Predicted effects of point mutations in a three-helix minibinder against a helix-hairpin-helix domain

The target is a helix-hairpin-helix DNA-binding motif class 1 domain-containing protein from Polyangiaceae.

Target sequence: MLDGGIADAEVPATAVLPDGRVVLNLASAEDLRRLPGIGPTKAAGILALRMKLKRFRKIEDLRRVKGIGRRSLERLRPLCVVDPP

Starting binder sequence: QSEYERAQEFFFKLLSEDPEFQDLVPKKYDKFLKEEAKKKKKKKKKKGGDDDDDDDDDDESQARFIISALKDYEEERERKRRRKS

In silico complex, binder last:
């Protein structure tokens, strides 16, 4: 039996869920850049806003990021969660 | 690979590692958003007031945010060194 022994305890940084959705409050810039329409500049804005707010409380908080409006939010809504389940 | 990409990498590195940068960035982003909203208001009056779609994705002004934040960080460090005499 293959044991995968690397197991792991490292679970801590689960910014991307098994179904592929990104956890906004844990995501790194690299995780955020995987999202459609989110390049390095918008990822920087997302992280800056998260730090200003201390954490996102709802997905609609993303609208405050420059370049993320209602249309981008609708595209992102199925791809993200705010907090880990 | 451009100098902008290097600036982005450095920005994200500092944002993850340096508490002073972590404190500076949300404040500077808040100021950046206020300035962009002021410019957007001026342009909206020219065009008639629709507002809830995605904002203009002005990559140049967002790129300047990253570079300006790095510049302010370096200036703050220099100012603190000069006071340490």
């Amino acid at each position: 039996m293959l044991d995968g022994g690397i197991a792991d305890a490292e679970v801590p940084a689960t910014a991307v869920l098994p179904d592929g959705r990104v956890v906004l409050n844990l995501a790194s810039a690299e995780d955020l850049r995987r999202l459609p329409g989110i390049g390095p500049t918008k990822a920087a804005g997302i992280l800056a806003l998260r730090m200003k707010l201390k954490r996102f409380r709802k997905i609609e908080d993303l609208r405050r990021v420059k370049g993320i409006g209602r249309r981008s939010l609708e595209r992102l809504r199925p791809l993200c969660v705010v907090d880990p389940p | 690979q451009s100098e902008y990409e290097r600036a982005q990498e450095f920005f994200f590195k500092l944002l993850s590692e340096d508490p002073e940068f972590q404190d500076l960035v949300p404040k500077k982003y808040d100021k950046f958003l206020k300035e962009e909203a002021k410019k957007k208001k001026k342009k909206k009056k020219k065009k008639g007031g629709d507002d809830d779609d995605d904002d203009d994705d002005d990559d140049e002004s967002q790129a300047r945010f990253i570079i300006s934040a790095l510049k302010d960080y370096e200036e703050e460090r220099e100012r603190k060194r000069r006071r340490k005499s």

Every structure here is computed, and every gain, loss or neutral result is likewise a computational estimate, not a measurement.

1. The first design carries the mutation Q22->K, in helix 2 of the binder, and is about as good a predicted binder as the parent sequence, which stays unchanged. Q22 only grazes M51 of the target, and K22 does the same. Elsewhere, the salt bridge between the binder's E36 and the target's K66 disappears from the model. The swap adds a positive charge, but at a position with so little contact it probably has little to act on.

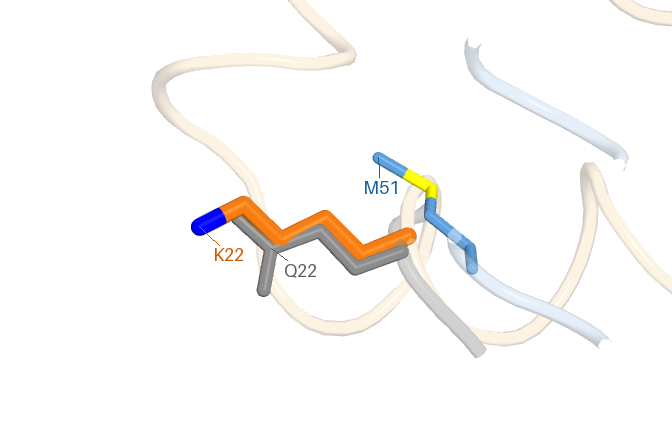
Close-up of Q22->K near M51 of the target, with the old side chain in gray, the new one in orange and the target's residue in blue. Throughout, dashed lines are the polar contacts of just the one model drawn; the text counts only contacts that most of the models share.

2. Next is D53->V, in the acidic loop between helices 2 and 3. This design is an equivalent predicted binder, so the parent sequence is kept. D53 makes only a glancing contact with the target's G69, and V53 makes no steady contact at all. The binder's K40 also ends up close to the target's K66, a pairing of like charges. A likely reason for the flat result is that D53 contributes little to begin with.

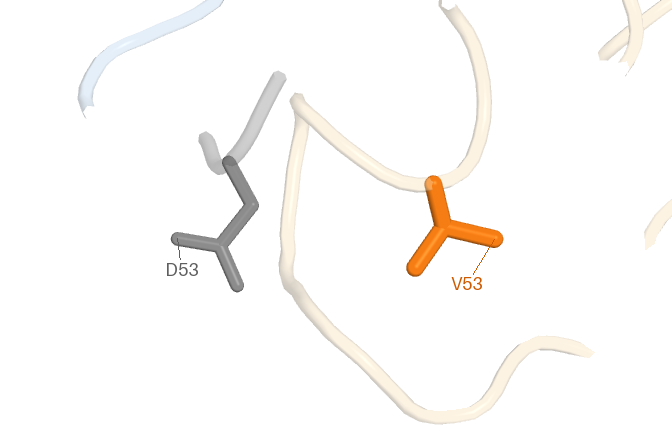
Close-up of D53->V, with the old binder laid onto the new pose and no target residue close enough to be drawn.

3. The same loop position is now changed by D53->E, which keeps the negative charge and lengthens the side chain. The predicted binding is essentially level with the parent sequence, which again carries on. The light touch on G69 is lost and E53 finds no steady partner on the target. Since valine and glutamate both leave the prediction where it was, neither the charge nor the size of this side chain seems to matter much here.

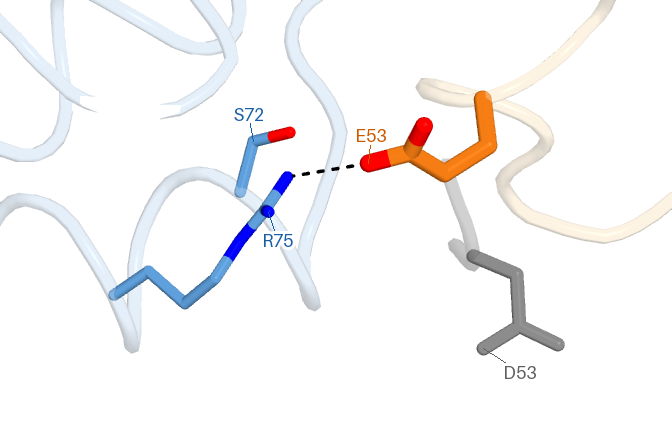
Close-up of D53->E, with the old binder laid onto the new pose and the target's S72 and R75 drawn.

4. One residue along the loop, D54->N gives a design that is neither a better nor a poorer predicted binder, and the parent sequence stays. The contacts do change: D54 has no steady partner, while N54 packs against G67 and I68 of the target. Nearby, the binder's D55 gains an H-bond to S72 and D57 comes to rest on K66. These additions bring no predicted benefit. Losing a negative charge near a lysine- and arginine-rich surface may offset them, though the contacts cannot prove it.

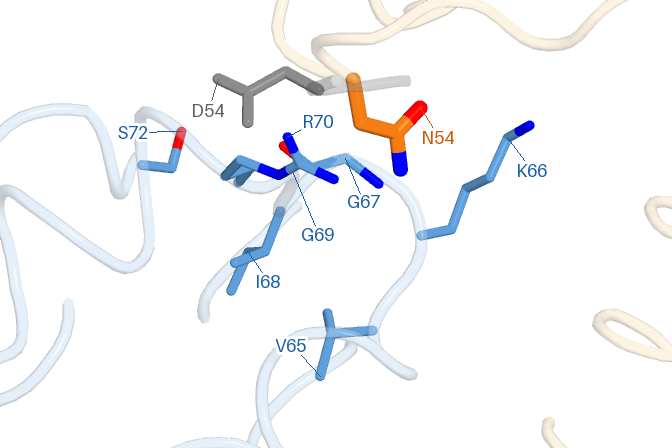
Close-up of D54->N, with the target's V65, K66, G67, I68, G69, R70 and S72 drawn.

5. In helix 2, the mutation L33->M produces a much poorer predicted binder, and the parent sequence is retained. L33 lies against the target's K66. With M33, the model no longer settles on a placement it can trust, so there are no new contacts worth comparing. Both side chains are nonpolar and similar in size, so simple chemistry does not account for such a large drop.

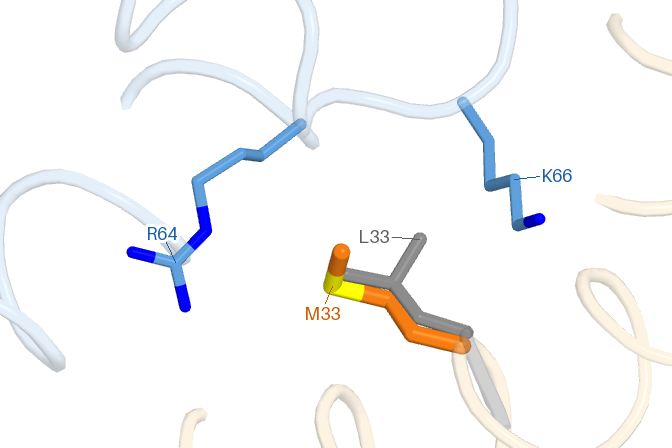
Close-up of L33->M, with the target's R64 and K66 drawn.

6. F12->N swaps a large aromatic side chain in helix 1 for a small polar one, and the design is a poorer predicted binder; the parent sequence stands. F12 packs against A29, P40, A43, A44 and L47 of the target, whereas N12 keeps only A29. The binder's Q8 gains an H-bond to T41 and Q22 now packs on M51, but Y29 loses its H-bond to the backbone of K66. The likely cause is the loss of nonpolar surface against a nonpolar patch.

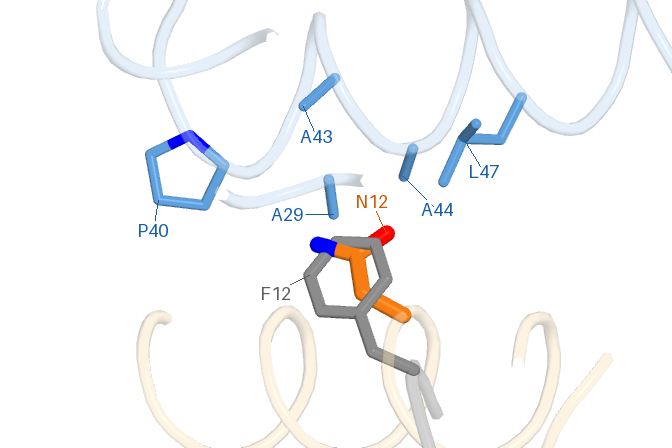
Close-up of F12->N, with the target's A29, P40, A43, A44 and L47 drawn.

7. A63->N, in helix 3, makes the design a better predicted binder, and it becomes the new parent sequence. A63 just brushes the target's T41, and so does N63. The one listed gain is at a neighboring position, where the binder's D59 now forms an H-bond to T41. A polar side chain may suit the surroundings of a polar threonine better than alanine does, but the direct contacts are too slight to settle the matter.

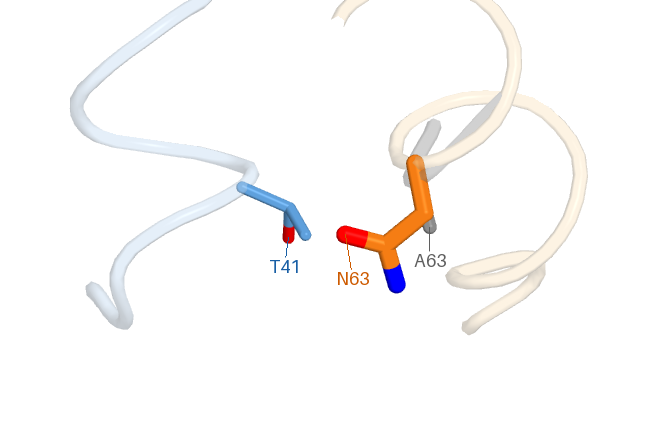
Close-up of A63->N, with the target's T41 drawn.

8. With N63 now in the parent sequence, D59->E lengthens an acidic side chain in helix 3. The result is a comparable predicted binder, and the parent sequence is not replaced. D59 has an H-bond to T41 of the target, while E59 merely skims that residue. The H-bond therefore does not look decisive on its own. Keeping the negative charge may help explain why nothing is lost.

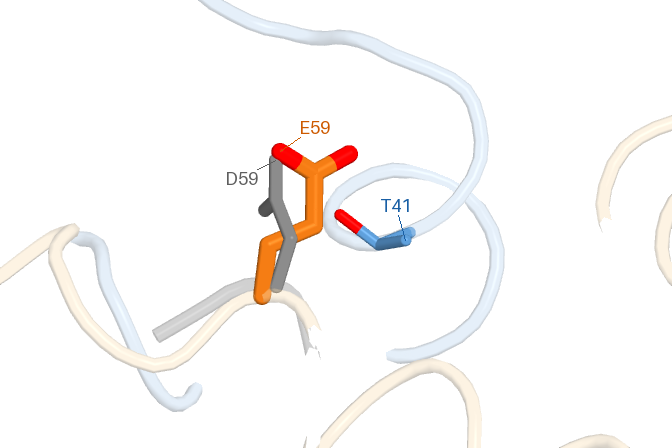
Close-up of D59->E, with the target's T41 drawn.

9. F12->A returns to the aromatic position in helix 1, and this design is a poorer predicted binder than the parent sequence, which remains in place. The five-residue contact of F12 shrinks to a faint touch on A29 and L47. Y29 loses both its packing on G45 and its H-bond to the backbone of K66, and F32 comes away from K66. New contacts from Q8 to T41, Q22 to M51 and L33 to K52 do not make up for this. Alanine is nonpolar, so the shortfall here is probably one of size.

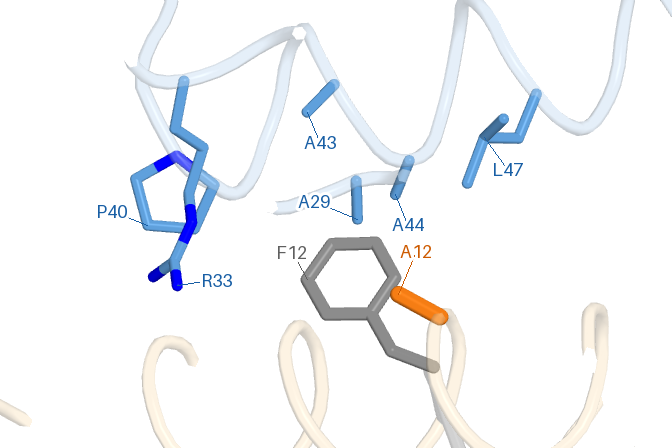
Close-up of F12->A, with the target's A29, R33, P40, A43, A44 and L47 drawn.

10. Q8->R puts a positive charge in helix 1, and the design is a far poorer predicted binder; the parent sequence continues. Q8 packs on P40 of the target, and R8 covers both P40 and T41, so local contact actually grows. N63 picks up an H-bond to T41 while D59 loses its own. Contact alone does not explain the drop. One plausible reason is charge, since the target is rich in lysine and arginine, including K42 right beside this spot.

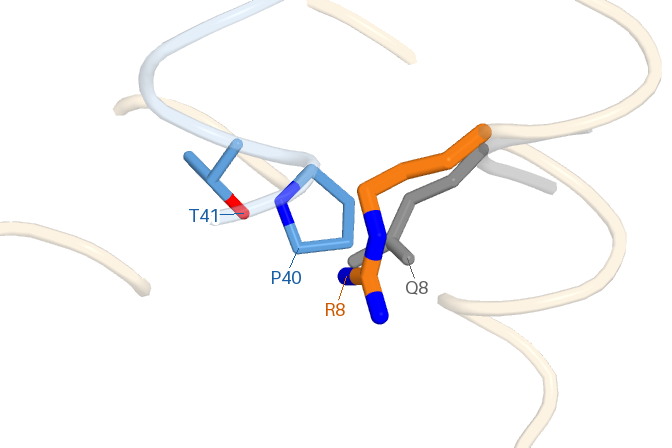
Close-up of Q8->R, with the target's P40 and T41 drawn.

11. D55->N, back in the acidic loop, leaves the design on a par with the parent sequence as a predicted binder, so nothing is carried forward. D55 has H-bonds to S72 and to the backbone of G69 in the target, and N55 keeps neither. At the same time, the binder's D52 forms a salt bridge with R63 and packs on G69. That neighboring acid may be compensating for the loss, which would fit a loop with many interchangeable aspartates.

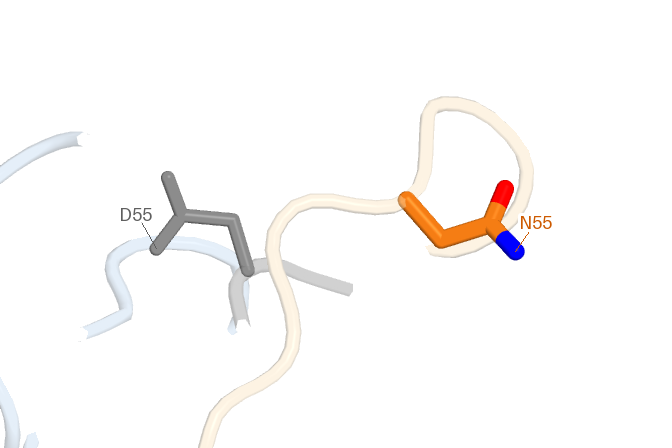
Close-up of D55->N, with the old binder laid onto the new pose and no target residue close enough to be drawn.

12. F12->D places a negative charge at the aromatic position of helix 1, and the design is a much poorer predicted binder. The parent sequence is kept. D12 holds on to A29 and gains a salt bridge with the target's R33, but the contacts with P40, A43, A44 and L47 are gone, as is the H-bond from D59 to T41. The new ion pair evidently does not compensate in the prediction, probably because a charged group is a poor substitute for a large nonpolar one against alanines, proline and leucine.

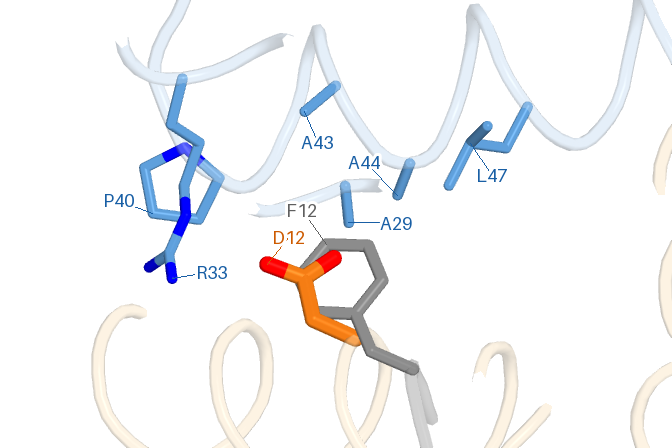
Close-up of F12->D, with the target's A29, R33, P40, A43, A44 and L47 drawn.

13. D53->E is tried again, this time alongside N63, and the design is once more a similar predicted binder to the parent sequence, which does not change. In this background D53 has no steady contact, while E53 packs on R70 of the target and forms a salt bridge with it. The extra ion pair brings no predicted gain, perhaps because it sits in a mobile, exposed loop.

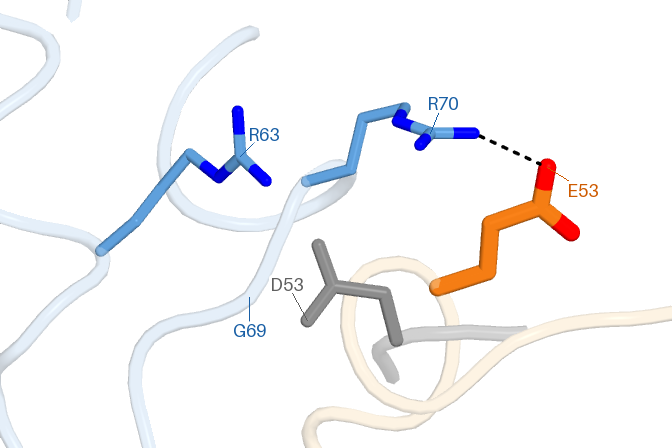
Close-up of D53->E in the N63 background, with the target's R63, G69 and R70 drawn.

14. P26->M, in helix 2, yields a far poorer predicted binder, and the parent sequence holds. P26 packs against M51 and K52 of the target. For M26, the model offers no placement that can be relied on, so the loss cannot be traced to any particular contact. Methionine is longer and more flexible than proline, and it may fit poorly here, but that is only a guess.

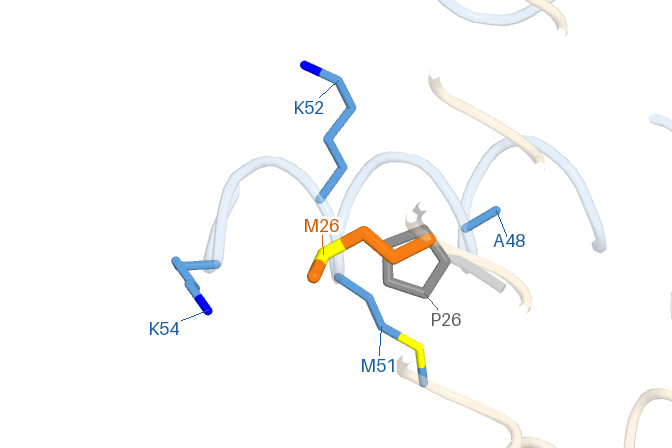
Close-up of P26->M, with the variant laid onto the earlier design's pose and the target's A48, M51, K52 and K54 drawn.

15. Q62->T, in helix 3, shortens a polar side chain, and the design is a better predicted binder; it becomes the parent sequence, now with both T62 and N63. Q62 packs on T41 and K66 of the target, and T62 keeps only T41. Around it, D55 gains an H-bond to the backbone of S72 and D59 packs on T41. The smaller side chain may let its acidic neighbors sit closer to the target, though this is an inference from the contacts.

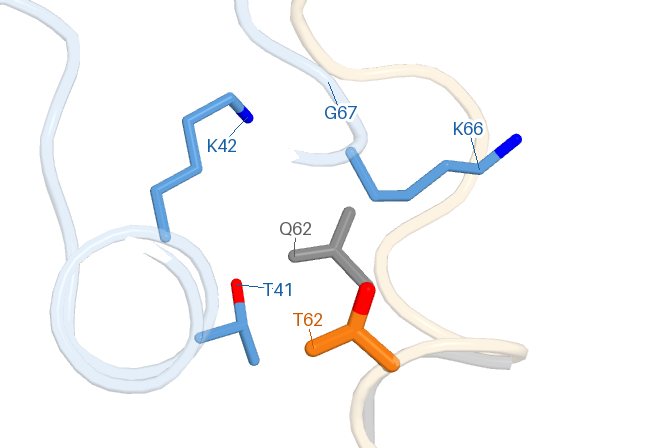
Close-up of Q62->T, with the target's T41, K42, K66 and G67 drawn.

16. P26->G strips the side chain from the helix 2 position already tested with methionine. This design is predicted to bind about as well as the parent sequence, which is left as it is. G26 only lightly touches A48, M51 and K52, where P26 packs on the last two, and the binder's F65 now packs on A48. The proline's own contacts therefore seem dispensable, so their loss is unlikely to be what hurts the methionine version.

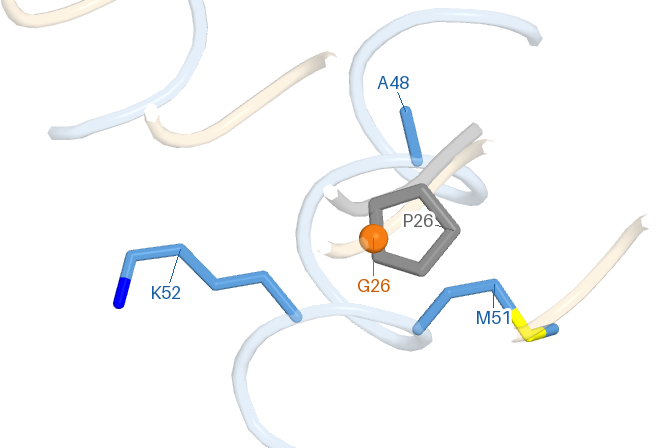
Close-up of P26->G, with the target's A48, M51 and K52 drawn.

17. K80->R lies toward the end of helix 3, and the design is an equally good predicted binder, with no change to the parent sequence. Neither K80 nor R80 has a steady contact with the target. Exchanging one positive side chain for another away from the interface gives the prediction little reason to move.

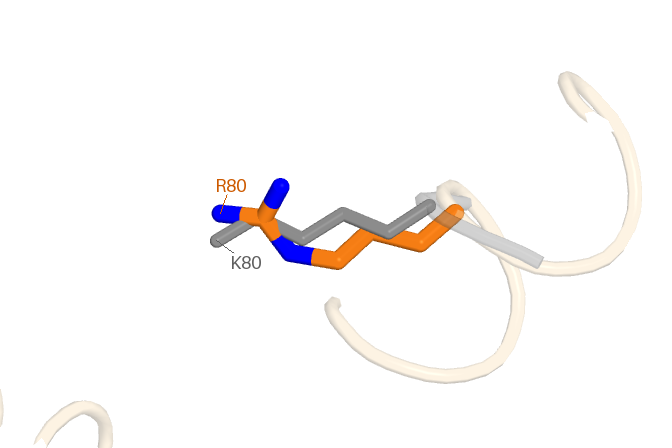
Close-up of K80->R, with no target residue close enough to be drawn.

18. L15->M, in helix 1, gives a design that is neither stronger nor weaker as a predicted binder, and the parent sequence stays. L15 packs on L47 and M51 of the target, and M15 packs on the same two residues. The two side chains are both nonpolar and similar in size, which probably explains the even result.

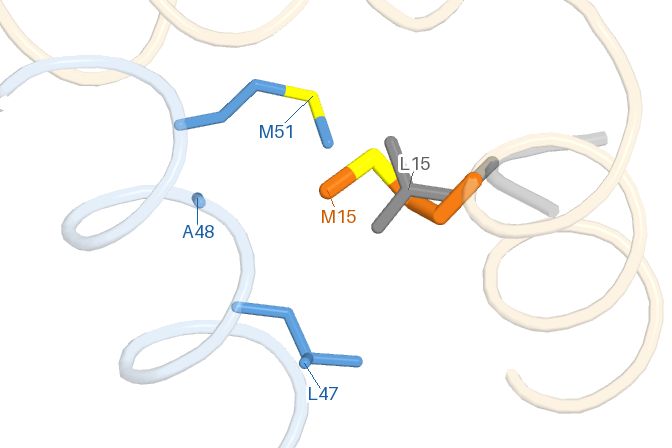
Close-up of L15->M, with the target's L47, A48 and M51 drawn.

The best design overall is the one with A63->N and Q62->T together, and it is a far better predicted binder than the starting sequence.

Final binder sequence: QSEYERAQEFFFKLLSEDPEFQDLVPKKYDKFLKEEAKKKKKKKKKKGGDDDDDDDDDDESTNRFIISALKDYEEERERKRRRKS

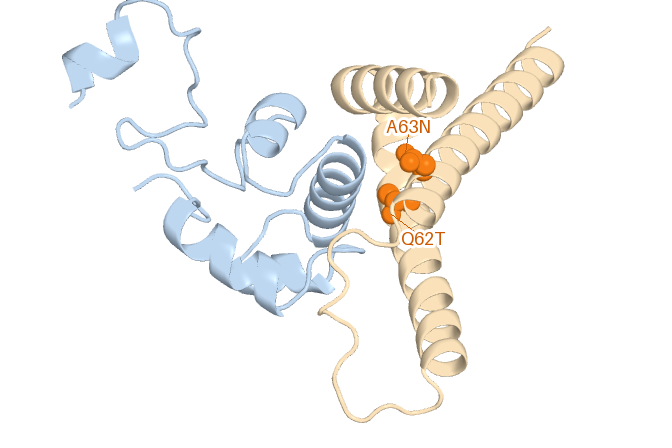
The whole final complex, with the target in pale blue, the binder in pale orange and the side chains that differ from the start shown as orange spheres.

What does this target want from a binder? Above all, the predictions favor a large aromatic side chain at position 12, set against A29, P40, A43, A44 and L47. Asparagine, alanine and aspartate all do worse there, and the charged one does worst. Position 15 needs a nonpolar side chain of similar bulk as far as the tests go: leucine and methionine serve equally well against L47 and M51.

In helix 2, leucine at 33 is favored over methionine, for reasons the contacts do not reveal. Position 26 accepts proline or glycine but not methionine. Y29, D30 and E36 reach K52, K66 and their neighbors in the final model, but none of them was mutated, so their importance is untested.

Around T41, the predictions favor small or medium polar side chains: threonine at 62 and asparagine at 63. Threonine was tested only with N63 already present, so its benefit without N63 is unknown. An acid at 59 works as either aspartate or glutamate. Arginine at position 8 is best avoided, probably because this surface is already positively charged.

The acidic loop is forgiving, since single changes at 53, 54 and 55 leave the prediction level. New contacts there, even salt bridges, are no guarantee of a better predicted binder.